User: How does an antibody grip a surface where charged side chains, costly to pull out of water, lie beside exposed aromatic rings? The target is an N-acetyltransferase from a Rhodospirillaceae bacterium, possibly just one domain, and the binder is an antibody Fv.

Target: MDDTTIRVINDDTVVIANDNTTIGYATFEKASGTLSYIFVNPAFRRRGYGARLLAASEKEAKKPLKPAEPISPLGRKFFSIIAKV

Starting Fv: VH: DVQLQESGPSLVKPSQTLSLTCSVTGDTLAVVLFSWIRKFPGNRLEYMGFVTLDGDTYYNPSLKSRISITRDTSKNQYYLDLNSVTTEDTATYYCANYSLYYWGQGTLVTVSA VL: DIVLTQSPATLSVTPGNSVSLSCRASQSVSTSLHWYQQKSHESPRLLIKYASTLLSGIPSRFSGSGSGTDFTLSINSVETEDFGMYFCQQKYSNPPTFGGGTKLEIK

Structure prediction before any mutation:
Amino acid sequence: MDDTTIRVINDDTVVIANDNTTIGYATFEKASGTLSYIFVNPAFRRRGYGARLLAASEKEAKKPLKPAEPISPLGRKFFSIIAKV
Amino acid sequence: DVQLQESGPSLVKPSQTLSLTCSVTGDTLAVVLFSWIRKFPGNRLEYMGFVTLDGDTYYNPSLKSRISITRDTSKNQYYLDLNSVTTEDTATYYCANYSLYYWGQGTLVTVSA
Amino acid sequence: DIVLTQSPATLSVTPGNSVSLSCRASQSVSTSLHWYQQKSHESPRLLIKYASTLLSGIPSRFSGSGSGTDFTLSINSVETEDFGMYFCQQKYSNPPTFGGGTKLEIK
């Protein structure tokens, strides 16, 4: 049974966690339609959590999100990975 | 519930480094980015920067190389260092989450000879 | 930096009357404009997010409107607990910035 939880914090942050472990998080600005930061714990990478973070963020923003400029180094890597999958 | 609390010295001499700690208790999984904000005499608020849970930072360009924001996730503590302070750095310093929904109580730091 | 200009700097009102506080942005922030209240010896308290969305637990006499560059916070039938400082804040672009504040005081 997947016991992960997805939490939307204050309409600009999504956190995915299990028990007491943060699996990943994303921040976004819904007025500008941008994703500012995204991080997935290395132990959980390549298991779809990045896509789940983006999907939950876009659901809260009610619009597609694109990377903020300038974006974090991890944000650049994440969007490159999404383009390949 | 999330609680944030600032701590550190209330008096710092010019040219020294101002160092503050933000301690986070309660629902700590709800906070993944930690911001520092200051309020000057005269009620002007300035966003100083943030650090993420994984250690990435953003600093307001107005503070450039003077500012360092760090964390110790094992202690749920987040730190502000502001170098080479002057009397113009006298302010009440707050820590807050990314959304600026949860704020500490604030700590007044006076920079005076 | 996006400059937020609040007016008036001070607003004196008799309890029971209504007021409007203005915040103007130097460039468009779309709806990424948020309103805070700060009473003496307290931390800022978020009242309204995204120009018009009232936070849970905030009295319905507070409302917000606007988009782009012109924003208004309205308080219908001001109560004595409403006196204090009011700040607008944008997070549309970095750095986030705050307005200079409006002091709401008893007339």

Expert: All structures and binding outcomes here come from computation, not measurement. Numbering runs sequentially along each chain, not by an antibody scheme.

The site is mostly strands and their connecting loops. The starting heavy chain meets target R7, N10, D12, Y25, T27, Y37 and F39, while the light chain reaches D11, D12 and E29 through S32. Each change is judged against the parent, the best design so far.

User: Up, down, or flat: predicted binding after heavy-chain Y101N?

Expert: Flat. In CDR-H3, the tyrosine rests against target N10 and hydrogen-bonds to its backbone. Asparagine gives up the ring contact but still bonds to N10, which may be enough. Heavy-chain L53 also slips off target Y25. The parent stays.

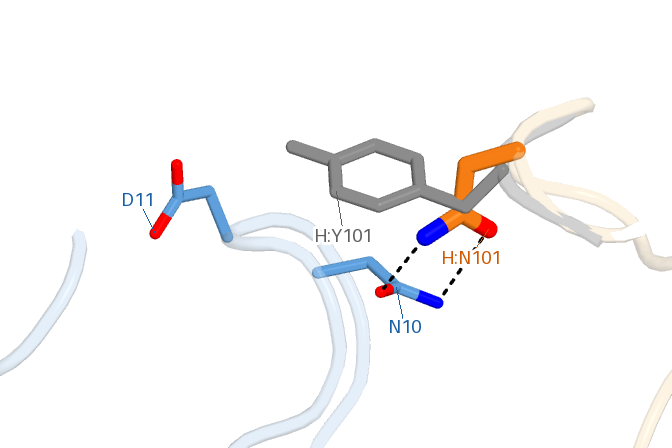
Heavy-chain Y101N near target N10 and D11, with the old side chain gray, the new one orange and target residues blue. Only one of the repeated predictions is pictured each time, with dashes for its possible hydrogen bonds; the text follows the consensus of the predictions, so the two can differ.

User: Could heavy-chain L53F give the binder a tighter hold?

Expert: No, the predicted hold stays similar, so leucine remains. This CDR-H2 residue lies against target T22 and Y25. Phenylalanine keeps only T22, while heavy-chain D54 settles against Y25, apparently an even exchange.

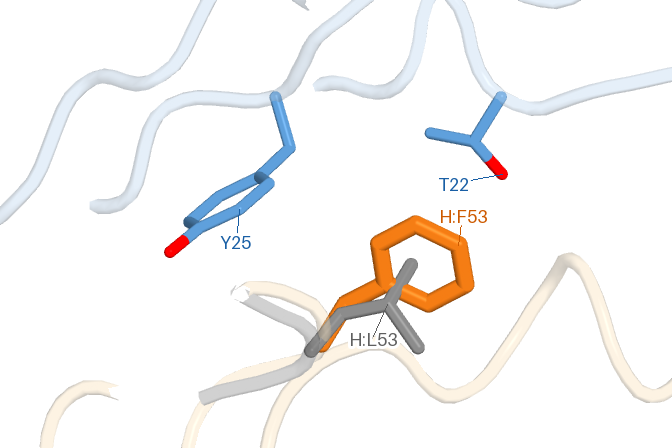
Heavy-chain L53F beside target T22 and Y25.

User: Is heavy-chain Y98L an upgrade or a downgrade?

Expert: A predicted downgrade, and it is dropped. The CDR-H3 tyrosine spans target D12 and T27, whereas leucine reaches only T27. A shorter, wholly nonpolar side chain probably suits this polar patch less well.

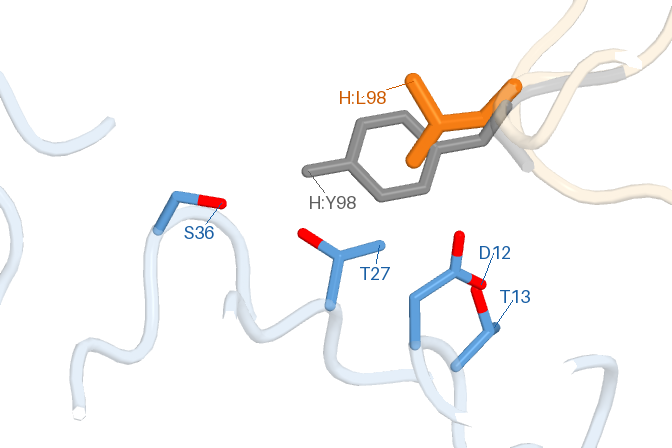
Heavy-chain Y98L among target D12, T13, T27 and S36.

User: I only have budget for variants that improve binding. Does heavy-chain L33V qualify?

Expert: It qualifies; predicted binding goes up, making this the new parent. Leucine in CDR-H1 presses against target Y25 and T27, which valine only grazes. Heavy-chain D54 replaces L53 against Y25, but that swap also accompanies L53F without benefit. The smaller side chain may relieve crowding, though the contacts don't establish this.

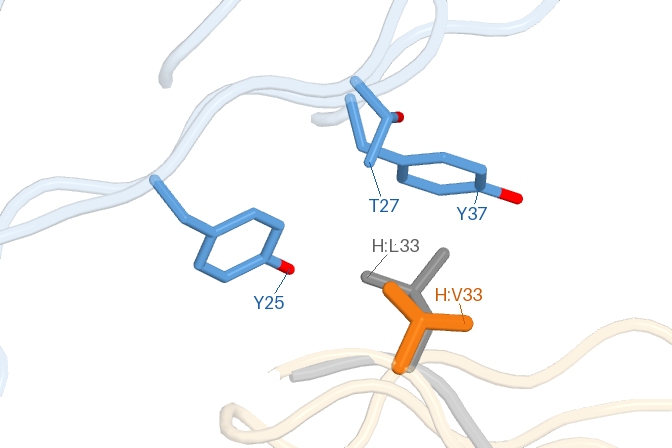
Heavy-chain L33V with target Y25, T27 and Y37.

User: What is the predicted binding consequence of heavy-chain S99L?

Expert: Decline. It is steep, and the design is discarded. The CDR-H3 serine sits against target N10 and hydrogen-bonds to D12. With leucine, the binder has no reliable placement. Likely the larger, greasy side chain crowds this polar loop while removing a hydrogen-bonding group.

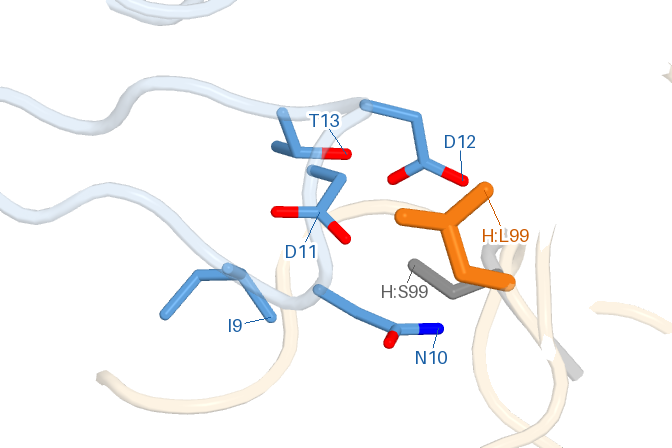
Heavy-chain S99L laid onto the parent's pose, beside target I9 through T13.

User: Does light-chain N94K send binding up, down, or nowhere?

Expert: The prediction is flat. Asparagine in CDR-L3 has no lasting target contact, and the longer lysine merely brushes target Y37, seemingly too lightly to matter. The parent is unchanged.

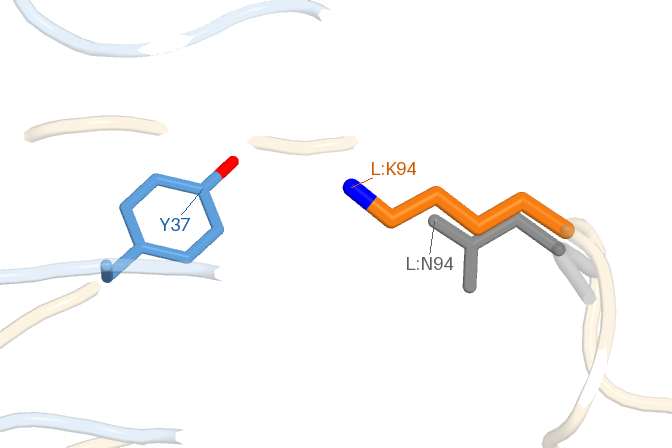
Light-chain N94K near target Y37.

User: Could heavy-chain D27Y with light-chain S30R, K49D and Y50F tighten the hold?

Expert: No, the predicted hold is far looser, and none is kept. In the parent, heavy-chain D27 forms a salt bridge with target R7, and light-chain K49 forms one with D11. Light-chain Y50 lies against target K30, and light-chain S30 skims A31. The variant has no dependable pose. Removing both charge pairs and putting an acid opposite D11 is a plausible cause, but no single change can be blamed.

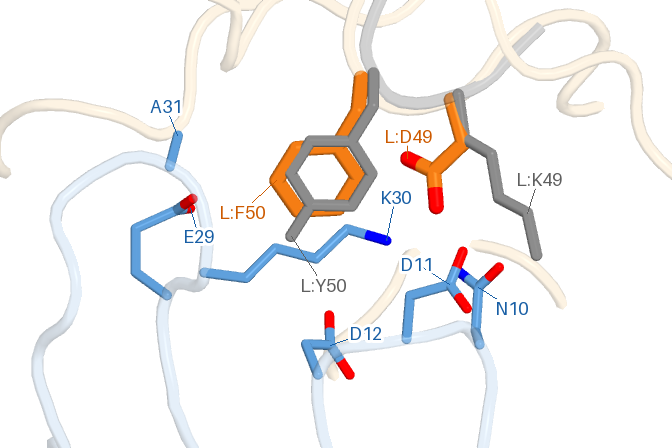
Light-chain Y50F and K49D laid onto the parent's pose, near target N10 through D12 and E29 through A31.

User: Upgrade or downgrade: light-chain Y92R?

Expert: A downgrade in the predictions, so tyrosine stays. Its CDR-L3 ring covers target A31 and S32, while arginine retains only S32. Light-chain Y50 picks up A31 and a hydrogen bond to target E29, without making up the loss. These small residues seem to suit a flat ring better than a flexible, charged chain.

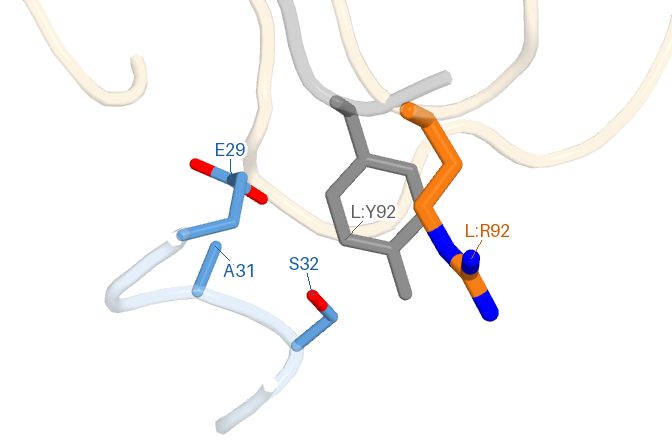
Light-chain Y92R beside target E29, A31 and S32.

User: Does light-chain K49L alone earn a place in my budget?

Expert: It doesn't; predicted binding falls sharply, and lysine stays. Although a framework residue, it lies against target D11 and pairs with its charge. Leucine cannot do that, and the binding orientation becomes uncertain. This isolated change suggests that the salt bridge is an anchor.

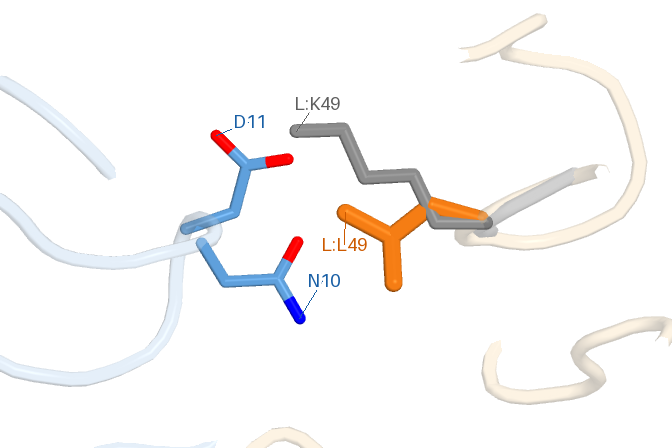
Light-chain K49L laid onto the parent's pose, near target N10 and D11.

User: A verdict on the predicted effect of heavy-chain F50M?

Expert: Improvement. This becomes the parent. Both side chains at this CDR-H2 position touch target Y37, but with methionine, heavy-chain Y98 also reaches Y37 and light-chain Y50 meets target E29. A flexible chain may fit around the target's ring more easily, letting neighbors close in.

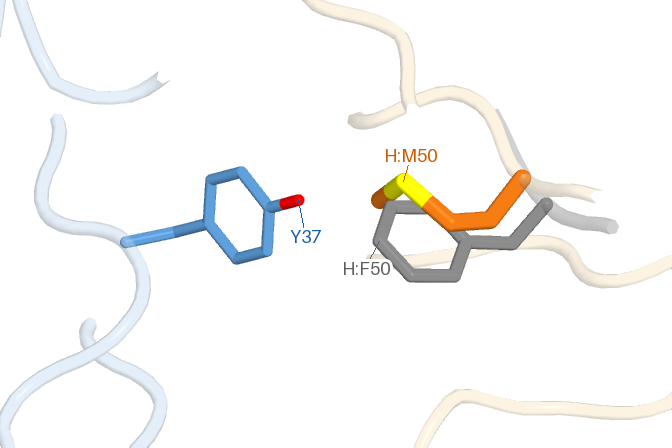
Heavy-chain F50M against target Y37.

User: Up, down, or flat after heavy-chain D56E?

Expert: Flat, as modelled. In this parent, the CDR-H2 aspartate has no consistent contact. Glutamate's extra carbon brings it against target Y37, yet that buys no clear gain, and it is not adopted.

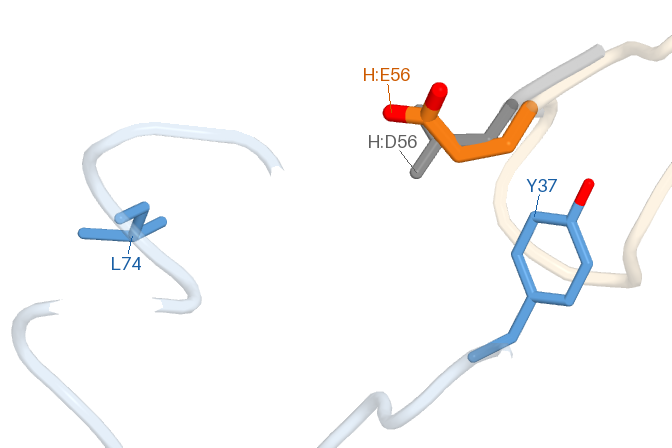
Heavy-chain D56E near target Y37 and L74.

User: Could heavy-chain F34S and Y102E with light-chain L55M and N94K give a tighter hold?

Expert: Yes, a tighter predicted hold, and all four enter the parent. Light-chain K94 now hydrogen-bonds to target Y37, where asparagine makes no steady contact. The other three, in CDR-H1, CDR-H3 and CDR-L2, have no persistent target contact before or after.

Heavy-chain Y101 gains a hydrogen bond to target D11, and light-chain Y50 shifts from E29 to D11, while heavy-chain S99 loses its bond to D12. The changes may reshape the loops indirectly. N94K alone is flat in an earlier parent, so credit stays with the group.

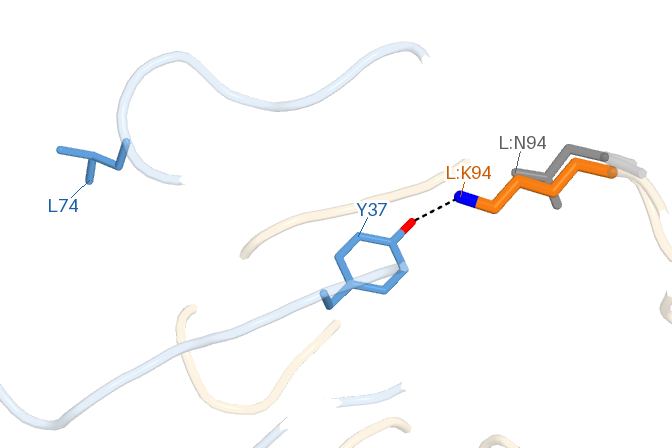
Light-chain N94K near target Y37 and L74.

User: Is light-chain S30A an upgrade or a downgrade?

Expert: Neither; a predicted sideways move, so serine stays. Both residues at this CDR-L1 position only skim target A31, suggesting the hydroxyl contributes little.

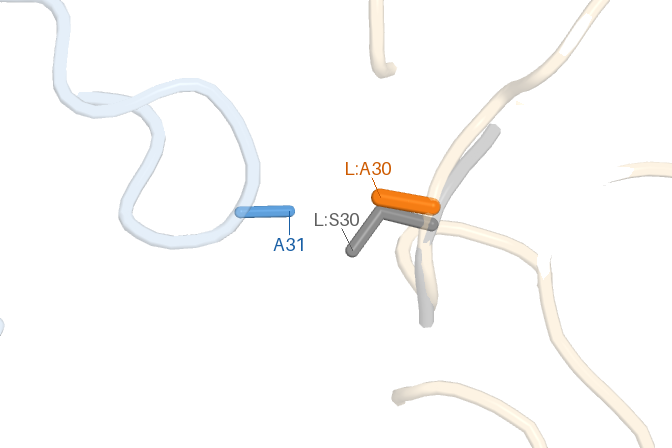
Light-chain S30A beside target A31.

User: Would light-chain S30T qualify for my budget?

Expert: It wouldn't; predicted binding is flat. Threonine adds a methyl group but is just as marginal against target A31. Heavy-chain Y98 gains contact with target E29 without evident benefit, and the parent stands.

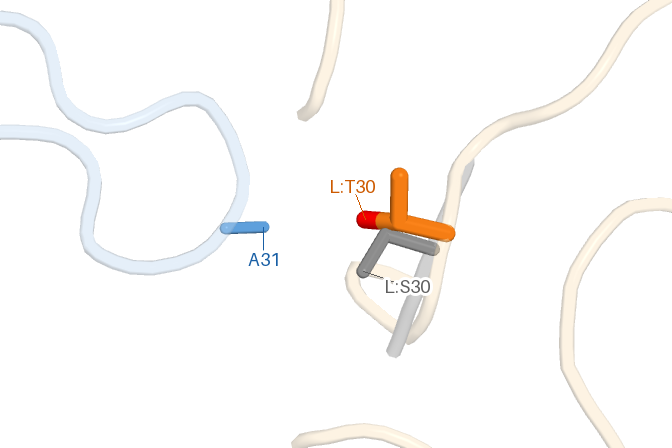
Light-chain S30T beside target A31.

User: What is predicted for heavy-chain D27E, D56M and S99D with light-chain T31H?

Expert: Decline. It is large, and the set is dropped. In the parent, heavy-chain D27 pairs with target R7, D56 touches Y37 and S99 bonds to N10, while light-chain T31 grazes A31. The variant's placement is too uncertain to assign contacts. An aspartate at heavy-chain 99 could be repelled by target D11 and D12, but the other changes may contribute.

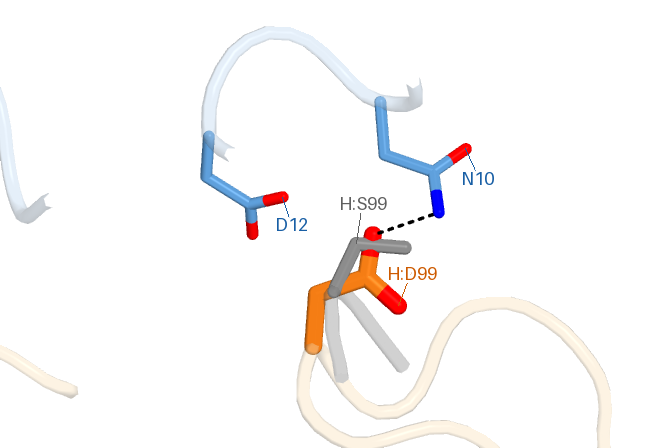
Heavy-chain S99D near target N10 and D12.

User: Binding after heavy-chain V32P: up, down, or flat?

Expert: Predicted flat, so valine remains. In CDR-H1 it touches target Y25. Proline keeps that contact and adds T13 and V15, while heavy-chain L53 reaches target F39. The contacts don't explain why this broader coverage brings no gain.

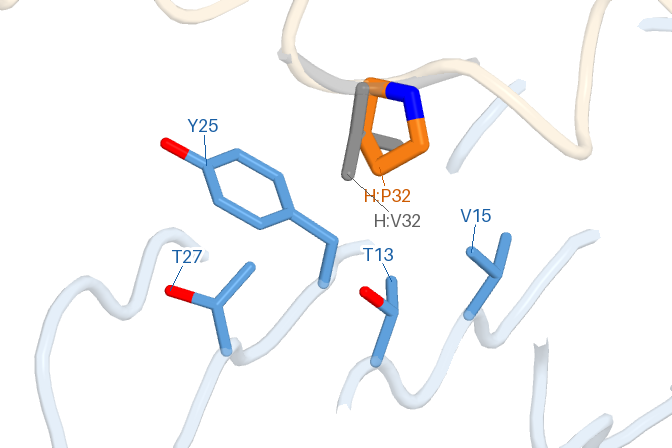
Heavy-chain V32P among target T13, V15, Y25 and T27.

User: Could heavy-chain V32T, D56N, Y58E and Y98H strengthen the grip?

Expert: No, the modelled hold stays similar, and the parent is kept. Heavy-chain T32 and N56 preserve contact with target Y25 and Y37, respectively. In CDR-H2, E58 lies against Y37 and hydrogen-bonds to it, where tyrosine only brushes it, but light-chain K94 loses its own bond there.

Heavy-chain H98 retains target T27, giving up tyrosine's contacts with D12 and Y37 and its hydrogen bond to S36. Heavy-chain S99 gains a backbone hydrogen bond with D12. Gains and losses may cancel.

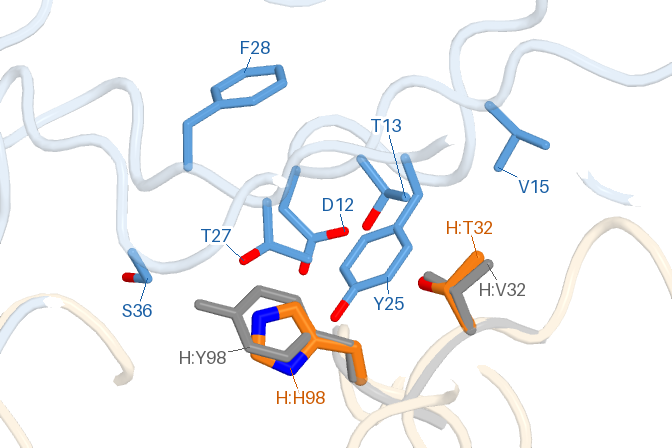
Heavy-chain Y98H and V32T with target residues including D12, Y25, T27 and S36.

User: Is light-chain T31V an upgrade or a downgrade?

Expert: Neither, by prediction, so threonine stays. Swapping its hydroxyl for a methyl leaves the same faint contact with target A31, consistent with CDR-L1 lying at the interface's rim here.

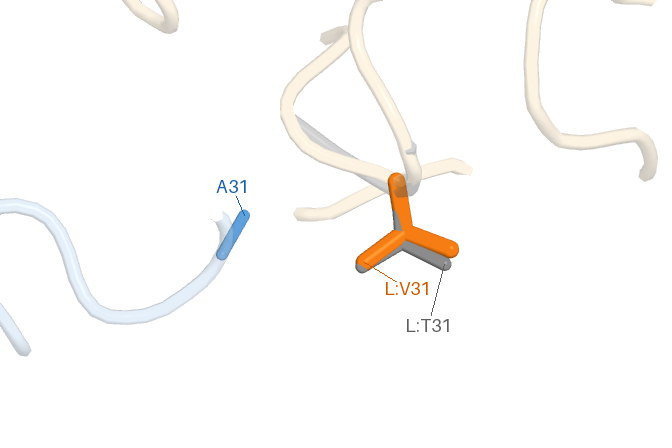
Light-chain T31V beside target A31.

User: Which design comes out best?

Expert: The one carrying heavy-chain L33V, F34S, F50M and Y102E with light-chain L55M and N94K. Its predicted binding is far better than the start's, and its interface is modelled with confidence.

Final Fv: VH: DVQLQESGPSLVKPSQTLSLTCSVTGDTLAVVVSSWIRKFPGNRLEYMGMVTLDGDTYYNPSLKSRISITRDTSKNQYYLDLNSVTTEDTATYYCANYSLYEWGQGTLVTVSA VL: DIVLTQSPATLSVTPGNSVSLSCRASQSVSTSLHWYQQKSHESPRLLIKYASTLMSGIPSRFSGSGSGTDFTLSINSVETEDFGMYFCQQKYSKPPTFGGGTKLEIK

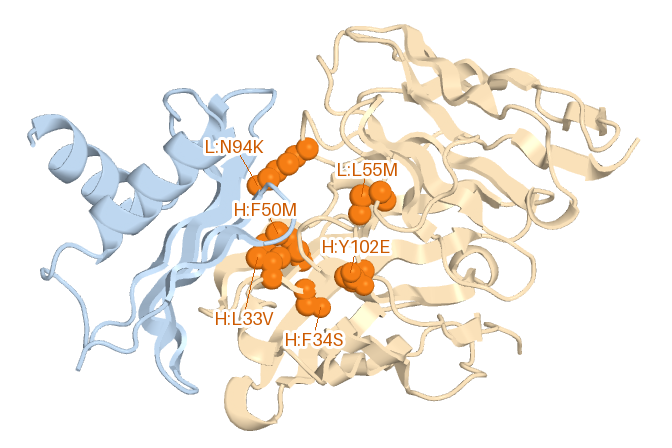
The whole final complex, with the target pale blue, the binder pale orange and side chains that differ from the start as orange spheres.

User: So what does this target want from a binder?

Expert: The predictions favor charged and polar partners for the target's N10 to D12 loop: lysine at light-chain 49 opposite D11, and a small hydrogen-bonding serine at heavy-chain 99. Heavy-chain D27 also pairs with target R7, though it is never changed alone.

They favor tyrosine at light-chain 92, over target A31 and S32, and at heavy-chain 98, across D12, T27 and Y37, although histidine there is tolerated alongside other changes. Near the target's rings, they prefer compact valine at heavy-chain 33 and flexible methionine at heavy-chain 50. Light-chain K94 bonds to Y37, but its benefit appears only within a group of changes.

They argue against leucine at light-chain 49 or heavy-chain 98 and 99, arginine at light-chain 92, and, less certainly, new acids facing the acidic loop. Small swaps at light-chain 30 and 31 do little, and extra contact alone, as at heavy-chain 32 or 56, need not improve predicted binding.